# Side-chain swaps in a nanobody designed against Immunity protein 22

The target was Immunity protein 22 of a polymorphic toxin system from Burkholderiaceae.

Target sequence: MGHMHKDLKVSAWIGKFSGAHDLIHYVETGYDPSGNSTNQFWSEIGISWFDDDFREASILSSGNDTLADELQEFSYGETFADELFRRLTQMRQPGMDGLILLYDFDYPNVGGQRLRSRVAFVGTFDYRK

Starting nanobody, numbered sequentially along the chain: EVQLVESGGGLVQPGGSLRLSCAASGFYFGFYAMGWFRQAPGQEREFVAAIGITGRRTDYSDSAEGRFTISRDNAKNTVYLQMNSLKPEDTGVYFCARMRLFERSTENAVWGQGTQVTVSS

The two are predicted to dock like this:
Amino acid sequence: MGHMHKDLKVSAWIGKFSGAHDLIHYVETGYDPSGNSTNQFWSEIGISWFDDDFREASILSSGNDTLADELQEFSYGETFADELFRRLTQMRQPGMDGLILLYDFDYPNVGGQRLRSRVAFVGTFDYRK
Amino acid sequence: EVQLVESGGGLVQPGGSLRLSCAASGFYFGFYAMGWFRQAPGQEREFVAAIGITGRRTDYSDSAEGRFTISRDNAKNTVYLQMNSLKPEDTGVYFCARMRLFERSTENAVWGQGTQVTVSS
């Protein structure tokens, strides 16, 4: 397979979750009785599909004391963590501990996300391998 | 607390088969790709196989392709390596790895202690 990347972009969302189990159920792909894929995260951010092998998700520690270090532990995090950190500290509310990253994905601006979503869009960042 | 425990290694004759298992604990298994690497005495650890988060994507080294099969059971937090048609050059310590994205990279990988596979007549 040829090397087909979408400009090395990573898109990020943050939301309130009761723990990793809750976050996993939100982002995982299931199938309805007809065999069609279902995914609550996709539905809420207005996309029809994403390759889950390019998704990372984690429950962050509460507050911002260790946030910078935690962000660097994501794939290629050293190349985008500073910018992601700045955005999170500006908008993160107490209890917003579930971070979701979609790699090689440049999220279309604002128009696709549902108004009452469990997650807020943080931004899209350049990363390097 | 993160632990990967390999099992299933042993002594086998050329042409034989082994099934390796790796039990994972201390992290949410479904958030990570997994892989198998091996190391012969005096050599660097080399990539054998990797499997994506969902189990639908796999990648194999040239030497493993067609003979080895990686799989995972997310309900049991376990990854497997079925090794068929084993050859003496497959001898080594096999390590399970928790990996970042679906890649052959070992950056920030977490390793098990390994299980010995010996293929000799």

All structures, and every call on whether a swap strengthened, weakened or maintained binding, were computed rather than measured.

## Mutant 1: G30R

G30R, in CDR1, ranked higher than the starting design. Glycine had only grazed target R55, whereas arginine lay against target I24 and formed a salt bridge with target E28. Its long stem and charged tip probably suited this pairing of nonpolar and acidic neighbours. The mutant became the parent sequence.

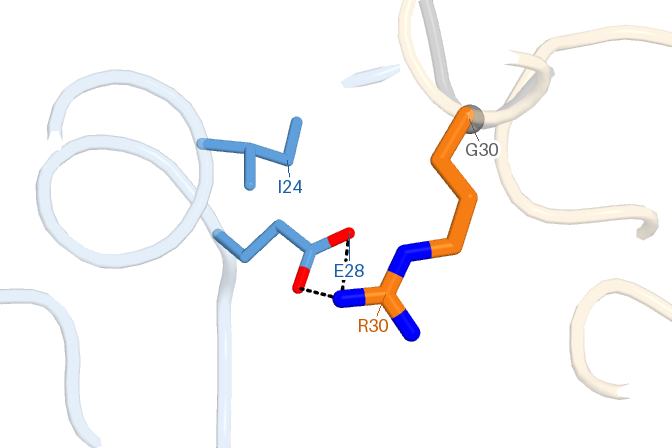
G30R beside target I24 and E28, with the old side chain gray, the new one orange and target residues blue. These views use one predicted model apiece and draw its polar contacts as dashes; a bond that most other predictions lack is treated as absent in the text.

## Mutant 2: F31L

F31L, in CDR1, left predicted affinity about the same. Phenylalanine had covered target A20, L23, I24 and A57, while leucine reached only I24. The contacts did not explain why this cost so little. The parent sequence kept F31.

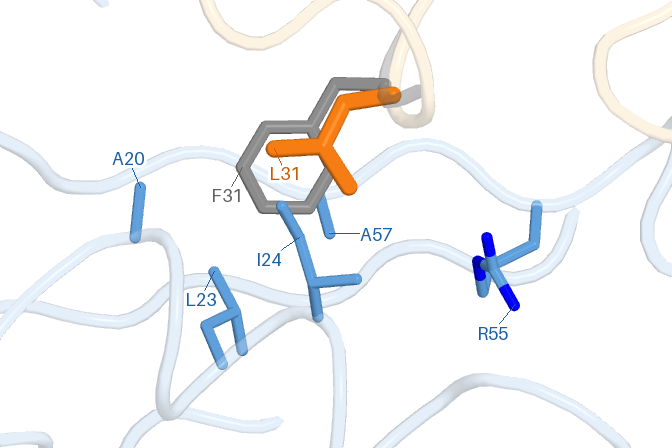
F31L with target A20, L23, I24, R55 and A57.

## Mutant 3: T54K+L101N

With T54K+L101N, predicted affinity fell sharply. In CDR2, T54 had hydrogen-bonded to target D53, and in CDR3, L101 had nestled among target F54, E56, S75 and Y103. The mutant could not be placed reliably, so its contacts were unknown. Either disturbing the threonine's bonds or putting an amide among aromatic rings could have been responsible. Neither swap was kept.

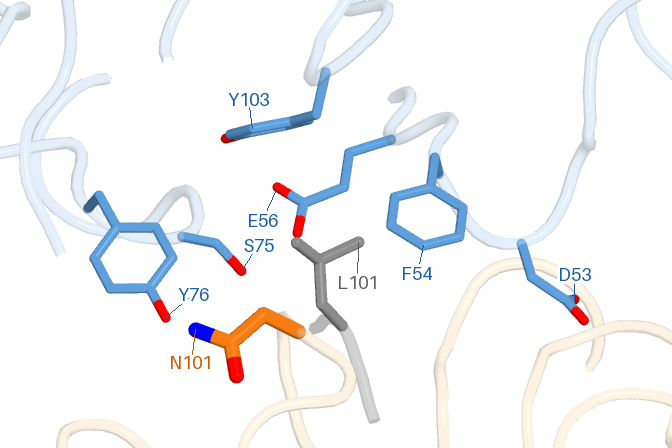
L101N, overlaid on the parent sequence's pose, near target F54, E56, S75 and Y103.

## Mutant 4: F102T+E107R

The CDR3 pair F102T+E107R ranked higher. Binder E107 had sat near the similarly charged target E78, and arginine turned that likely repulsion into a salt bridge. Binder F102 had touched target D53, whereas threonine found no lasting partner. The charge reversal seemed the likelier source of the gain, although it was not tested alone. Both swaps entered the parent sequence.

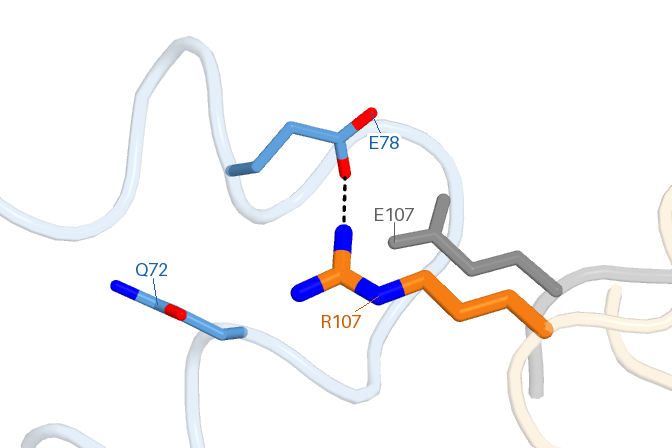
E107R with target Q72 and E78.

## Mutant 5: Y28M

Predicted affinity rose with Y28M in CDR1. Both side chains rested on target A20, H21 and I24, and binder L101 lost some contact elsewhere, so the contacts offered no clear explanation. A flexible, nonpolar chain may have followed this helix surface better than a rigid ring. M28 was carried forward.

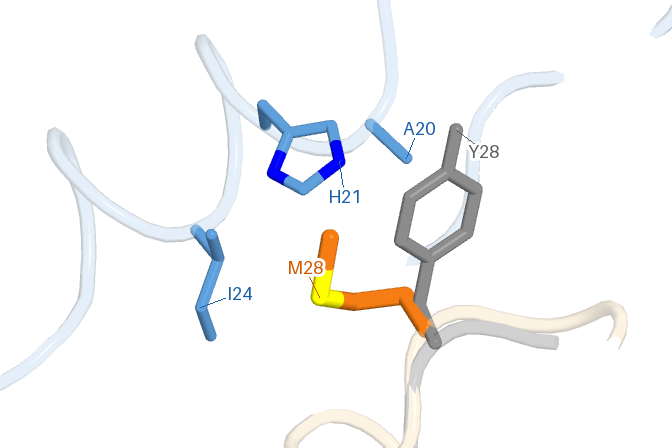
Y28M against target A20, H21 and I24.

## Mutant 6: I53S

I53S, in CDR2, ranked far lower and was discarded. Serine kept the backbone hydrogen bond to target D53 and added a further bond to it, but lost isoleucine's packing against target D52. Binder L101 also lost its backbone bond to target E56. Even beside an acidic loop, nonpolar bulk appeared to be worth more than an extra hydrogen bond.

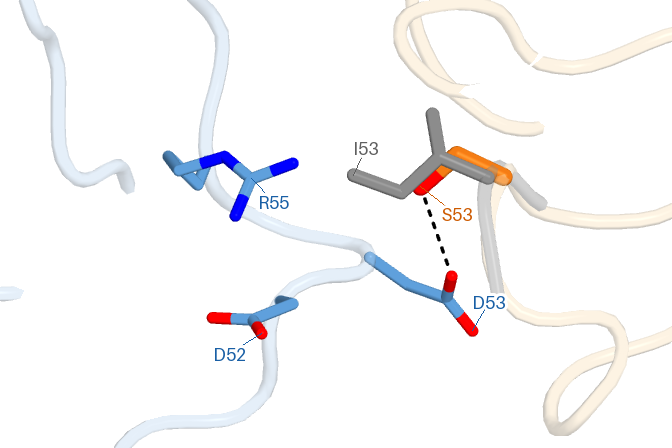
I53S near target D52, D53 and R55.

## Mutant 7: F31V

F31V brought a steep fall in predicted affinity and was not kept. Valine retained target I24 but lost A20, L23 and A57, and neighbouring binder R30 slipped off I24. Leucine had shed the same contacts at position 31 without penalty, so valine's shorter, beta-branched shape may have been the problem.

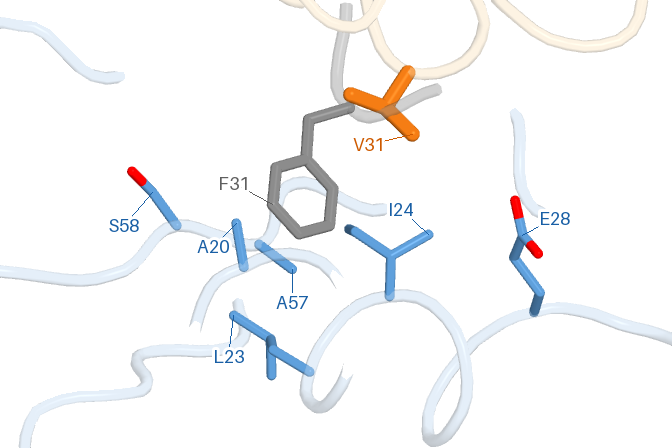
F31V with target A20, L23, I24 and A57.

## Mutant 8: M28W

M28W ranked lower than the parent sequence. Tryptophan met target A20, H21 and I24 just as methionine had, but binder R30 no longer lay against I24. The large ring may have crowded its neighbour on the helix. Methionine stayed.

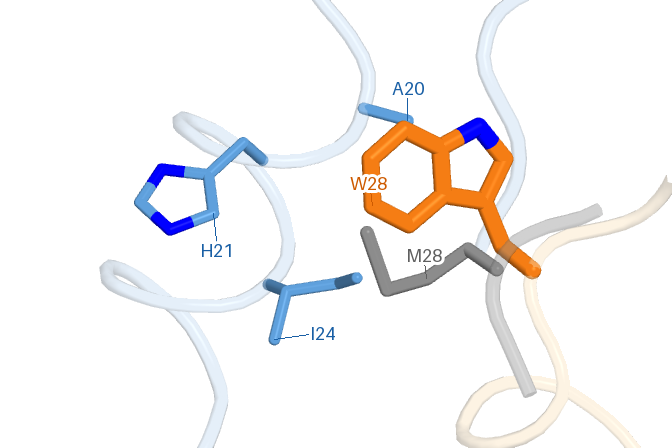
M28W beside target A20, H21 and I24.

## Mutant 9: M28N+E103M

Predicted affinity fell a long way with M28N+E103M. Asparagine kept target I24 but lost A20 and H21. In CDR3, methionine still touched target Y76 but lacked glutamate's hydrogen bond to it and salt bridge to target K129. Either the nonpolar or the polar losses could have mattered, and both swaps were dropped.

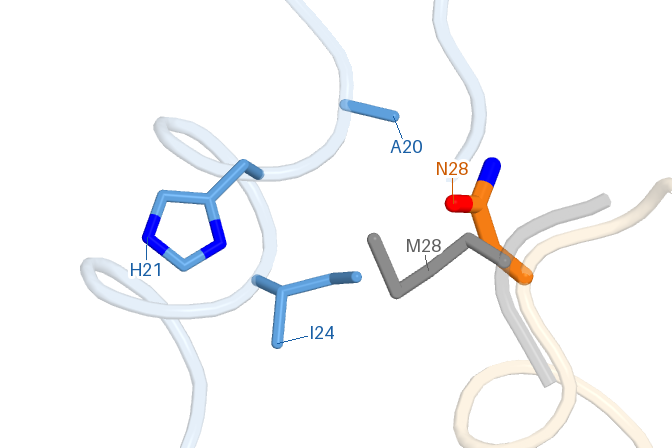
M28N with target A20, H21 and I24.

## Mutant 10: F31M

The F31M mutant ranked lower, so F31 remained. Methionine held on to target L23, I24 and A57 but missed A20, and binder R100 lost its salt bridge to target E56. Methionine covered more of the patch than leucine had yet fared worse, so coverage alone did not account for the ranking.

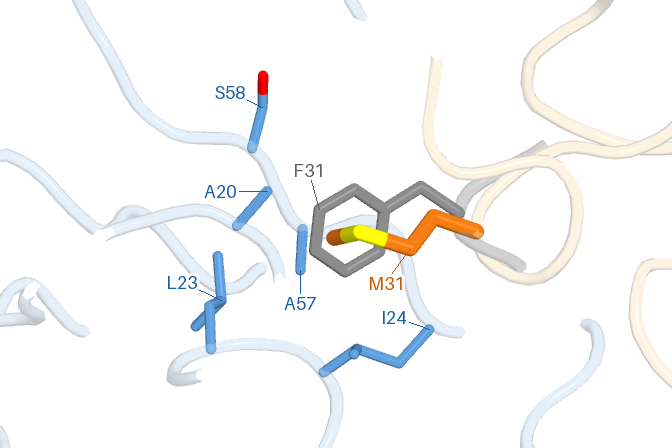
F31M among target A20, L23, I24, A57 and S58.

## Mutant 11: F31I+L101F

F31I+L101F ranked much lower and was set aside. Isoleucine reached only target I24. Binder F101 kept leucine's contacts with target F54, S75, Y76 and Y103, while its backbone hydrogen bond moved from target E56 to S75. Isoleucine's resemblance to valine suggested another penalty for beta-branching, but the larger ring at 101 could also have contributed.

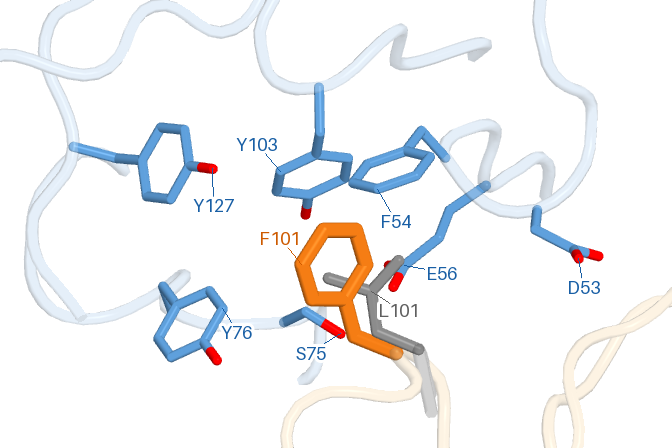
L101F with target F54, E56, S75, Y76 and Y103.

## Mutant 12: R100L

R100L, in CDR3, made predicted affinity fall markedly. Leucine sat against target E56, F74 and S75 as arginine had, but could not form the salt bridge to E56. Binder L101 also lost its backbone bond to that residue. The positive charge therefore seemed important, and R100 was retained.

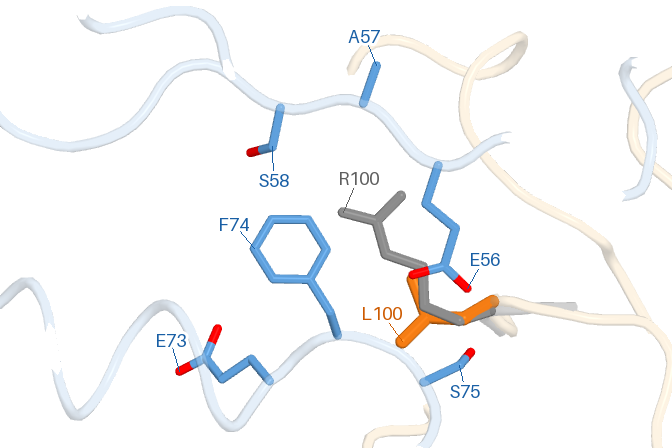
R100L near target E56, F74 and S75.

## Mutant 13: E103W+R107E

With E103W+R107E, the design ranked lower. Tryptophan made no persistent contact where glutamate had engaged target Y76 and K129. Binder E107 gave up arginine's hydrogen bond to the backbone of target Q72 and again faced target E78 with a like charge. Each swap removed a salt bridge, so the cost could not be assigned to one. The parent sequence stood.

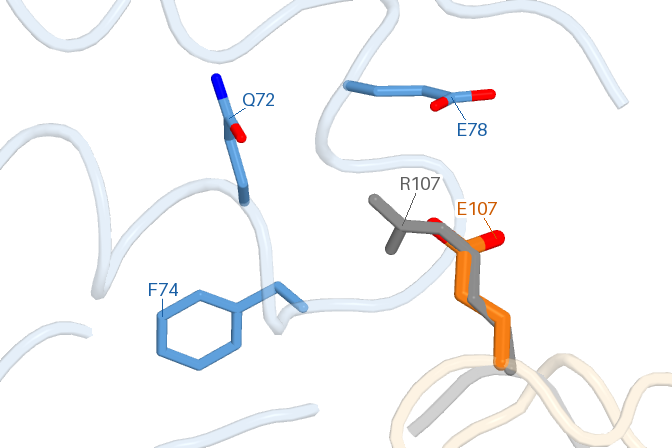
R107E with target Q72, F74 and E78.

## Mutant 14: R100H+E103Y

A large fall in predicted affinity followed R100H+E103Y. Histidine preserved the packing against target E56, F74 and S75 and hydrogen-bonded to the backbone of target E73, while the new tyrosine leaned on target Y76. However, the salt bridges to target E56 and K129 vanished, as did the hydrogen bond to Y76. The rings apparently could not stand in for charges, and neither was kept.

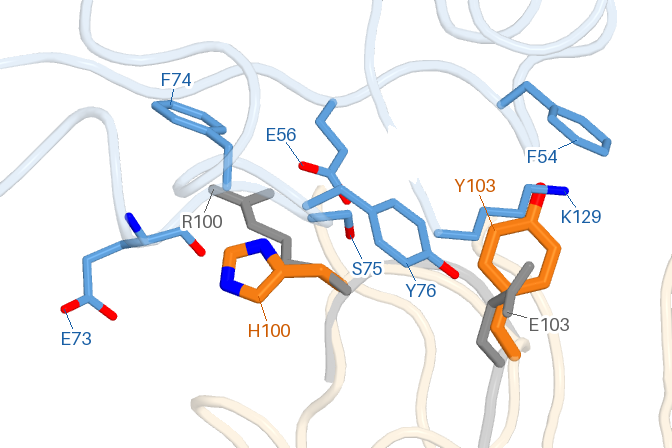
R100H+E103Y with target E56, E73, F74, S75, Y76 and K129.

## Mutant 15: M28Y+R30G

M28Y+R30G ranked far lower and was rejected. Tyrosine touched the same helix residues as methionine, but glycine gave up target I24 and the salt bridge to target E28. The bridge between binder R100 and target E56 also disappeared. The result agreed with mutants 1 and 5, where the opposite swaps had each helped.

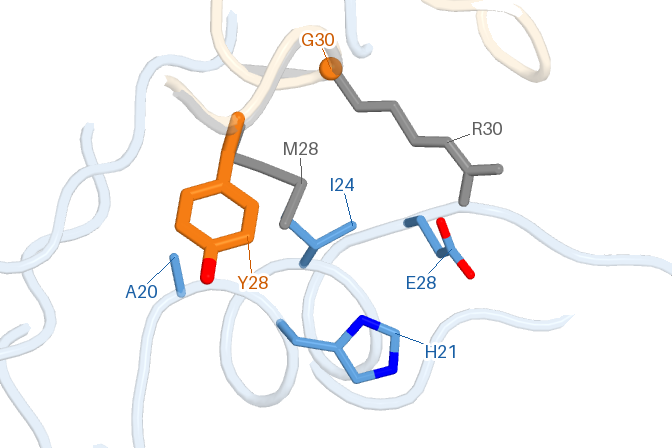
M28Y+R30G beside target A20, H21, I24 and E28.

## Mutant 16: R100N

For R100N, predicted affinity fell steeply. Asparagine hydrogen-bonded to the backbone of target E73 but lost contact with target F74 and the salt bridge to target E56. Leucine and histidine had also lacked that bridge, which again pointed to charge. Arginine stayed.

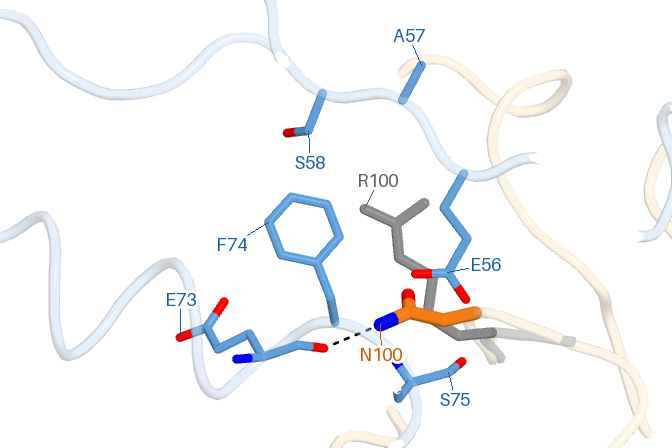
R100N with target E56, E73, F74 and S75.

## Mutant 17: G52N+N108D

G52N+N108D ranked far below the parent sequence. In CDR2, G52 had only brushed target D53, while N108 in CDR3 had rested on target E73 and hydrogen-bonded to its backbone. No dependable binding geometry emerged for the mutant. Crowding at binder position 52 and repulsion between D108 and target E73 were both plausible, but neither was isolated. Both swaps were discarded.

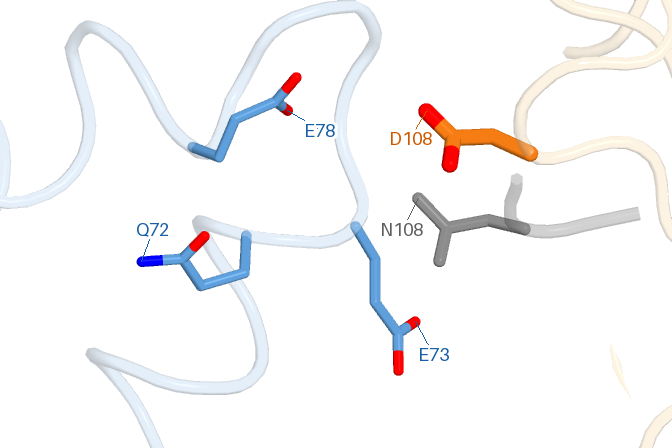
N108D near target Q72, E73 and E78.

## The best design

Mutant 5, carrying Y28M+G30R+F102T+E107R, was the overall best. It ranked far higher than the starting design, and its interface was predicted with confidence.

Final sequence: EVQLVESGGGLVQPGGSLRLSCAASGFMFRFYAMGWFRQAPGQEREFVAAIGITGRRTDYSDSAEGRFTISRDNAKNTVYLQMNSLKPEDTGVYFCARMRLTERSTRNAVWGQGTQVTVSS

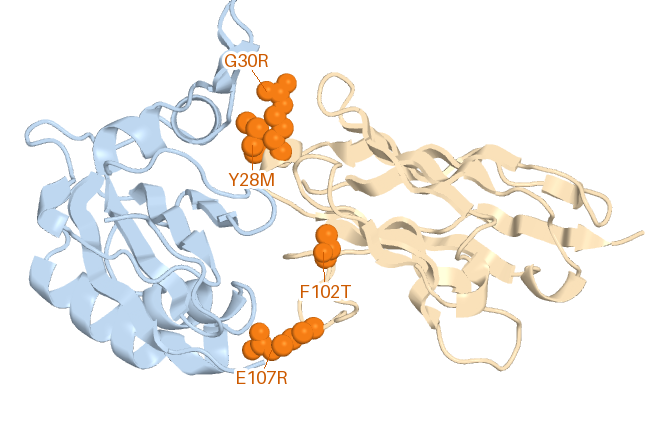
The final complex, with the target pale blue, the binder pale orange and the side chains that differ from the start as orange spheres.

## What the predictions favored

Against the target helix bearing A20 and I24, the predictions favored nonpolar CDR1 side chains of a particular shape. Methionine beat tyrosine and tryptophan at binder position 28. At 31, phenylalanine or leucine served best, methionine less well and valine poorly.

Around the target's D51–F54 loop, the best model used binder I53 for bulk, T54 for hydrogen bonds, R57 for a salt bridge to D51, and L101 to sit among the nearby aromatic rings. Of these, only I53 was tested alone.

The predictions also favored complementary charges: binder R30, R100 and R107 opposite target E28, E56 and E78, respectively, and binder E103 opposite target K129. Single swaps supported R30 and R100, while the evidence for E103 and R107, and for keeping G52 and N108, came from pairs. The changes to avoid were removing those salt bridges, placing acids near target E73 or E78, and trading nonpolar contact residues for small polar ones.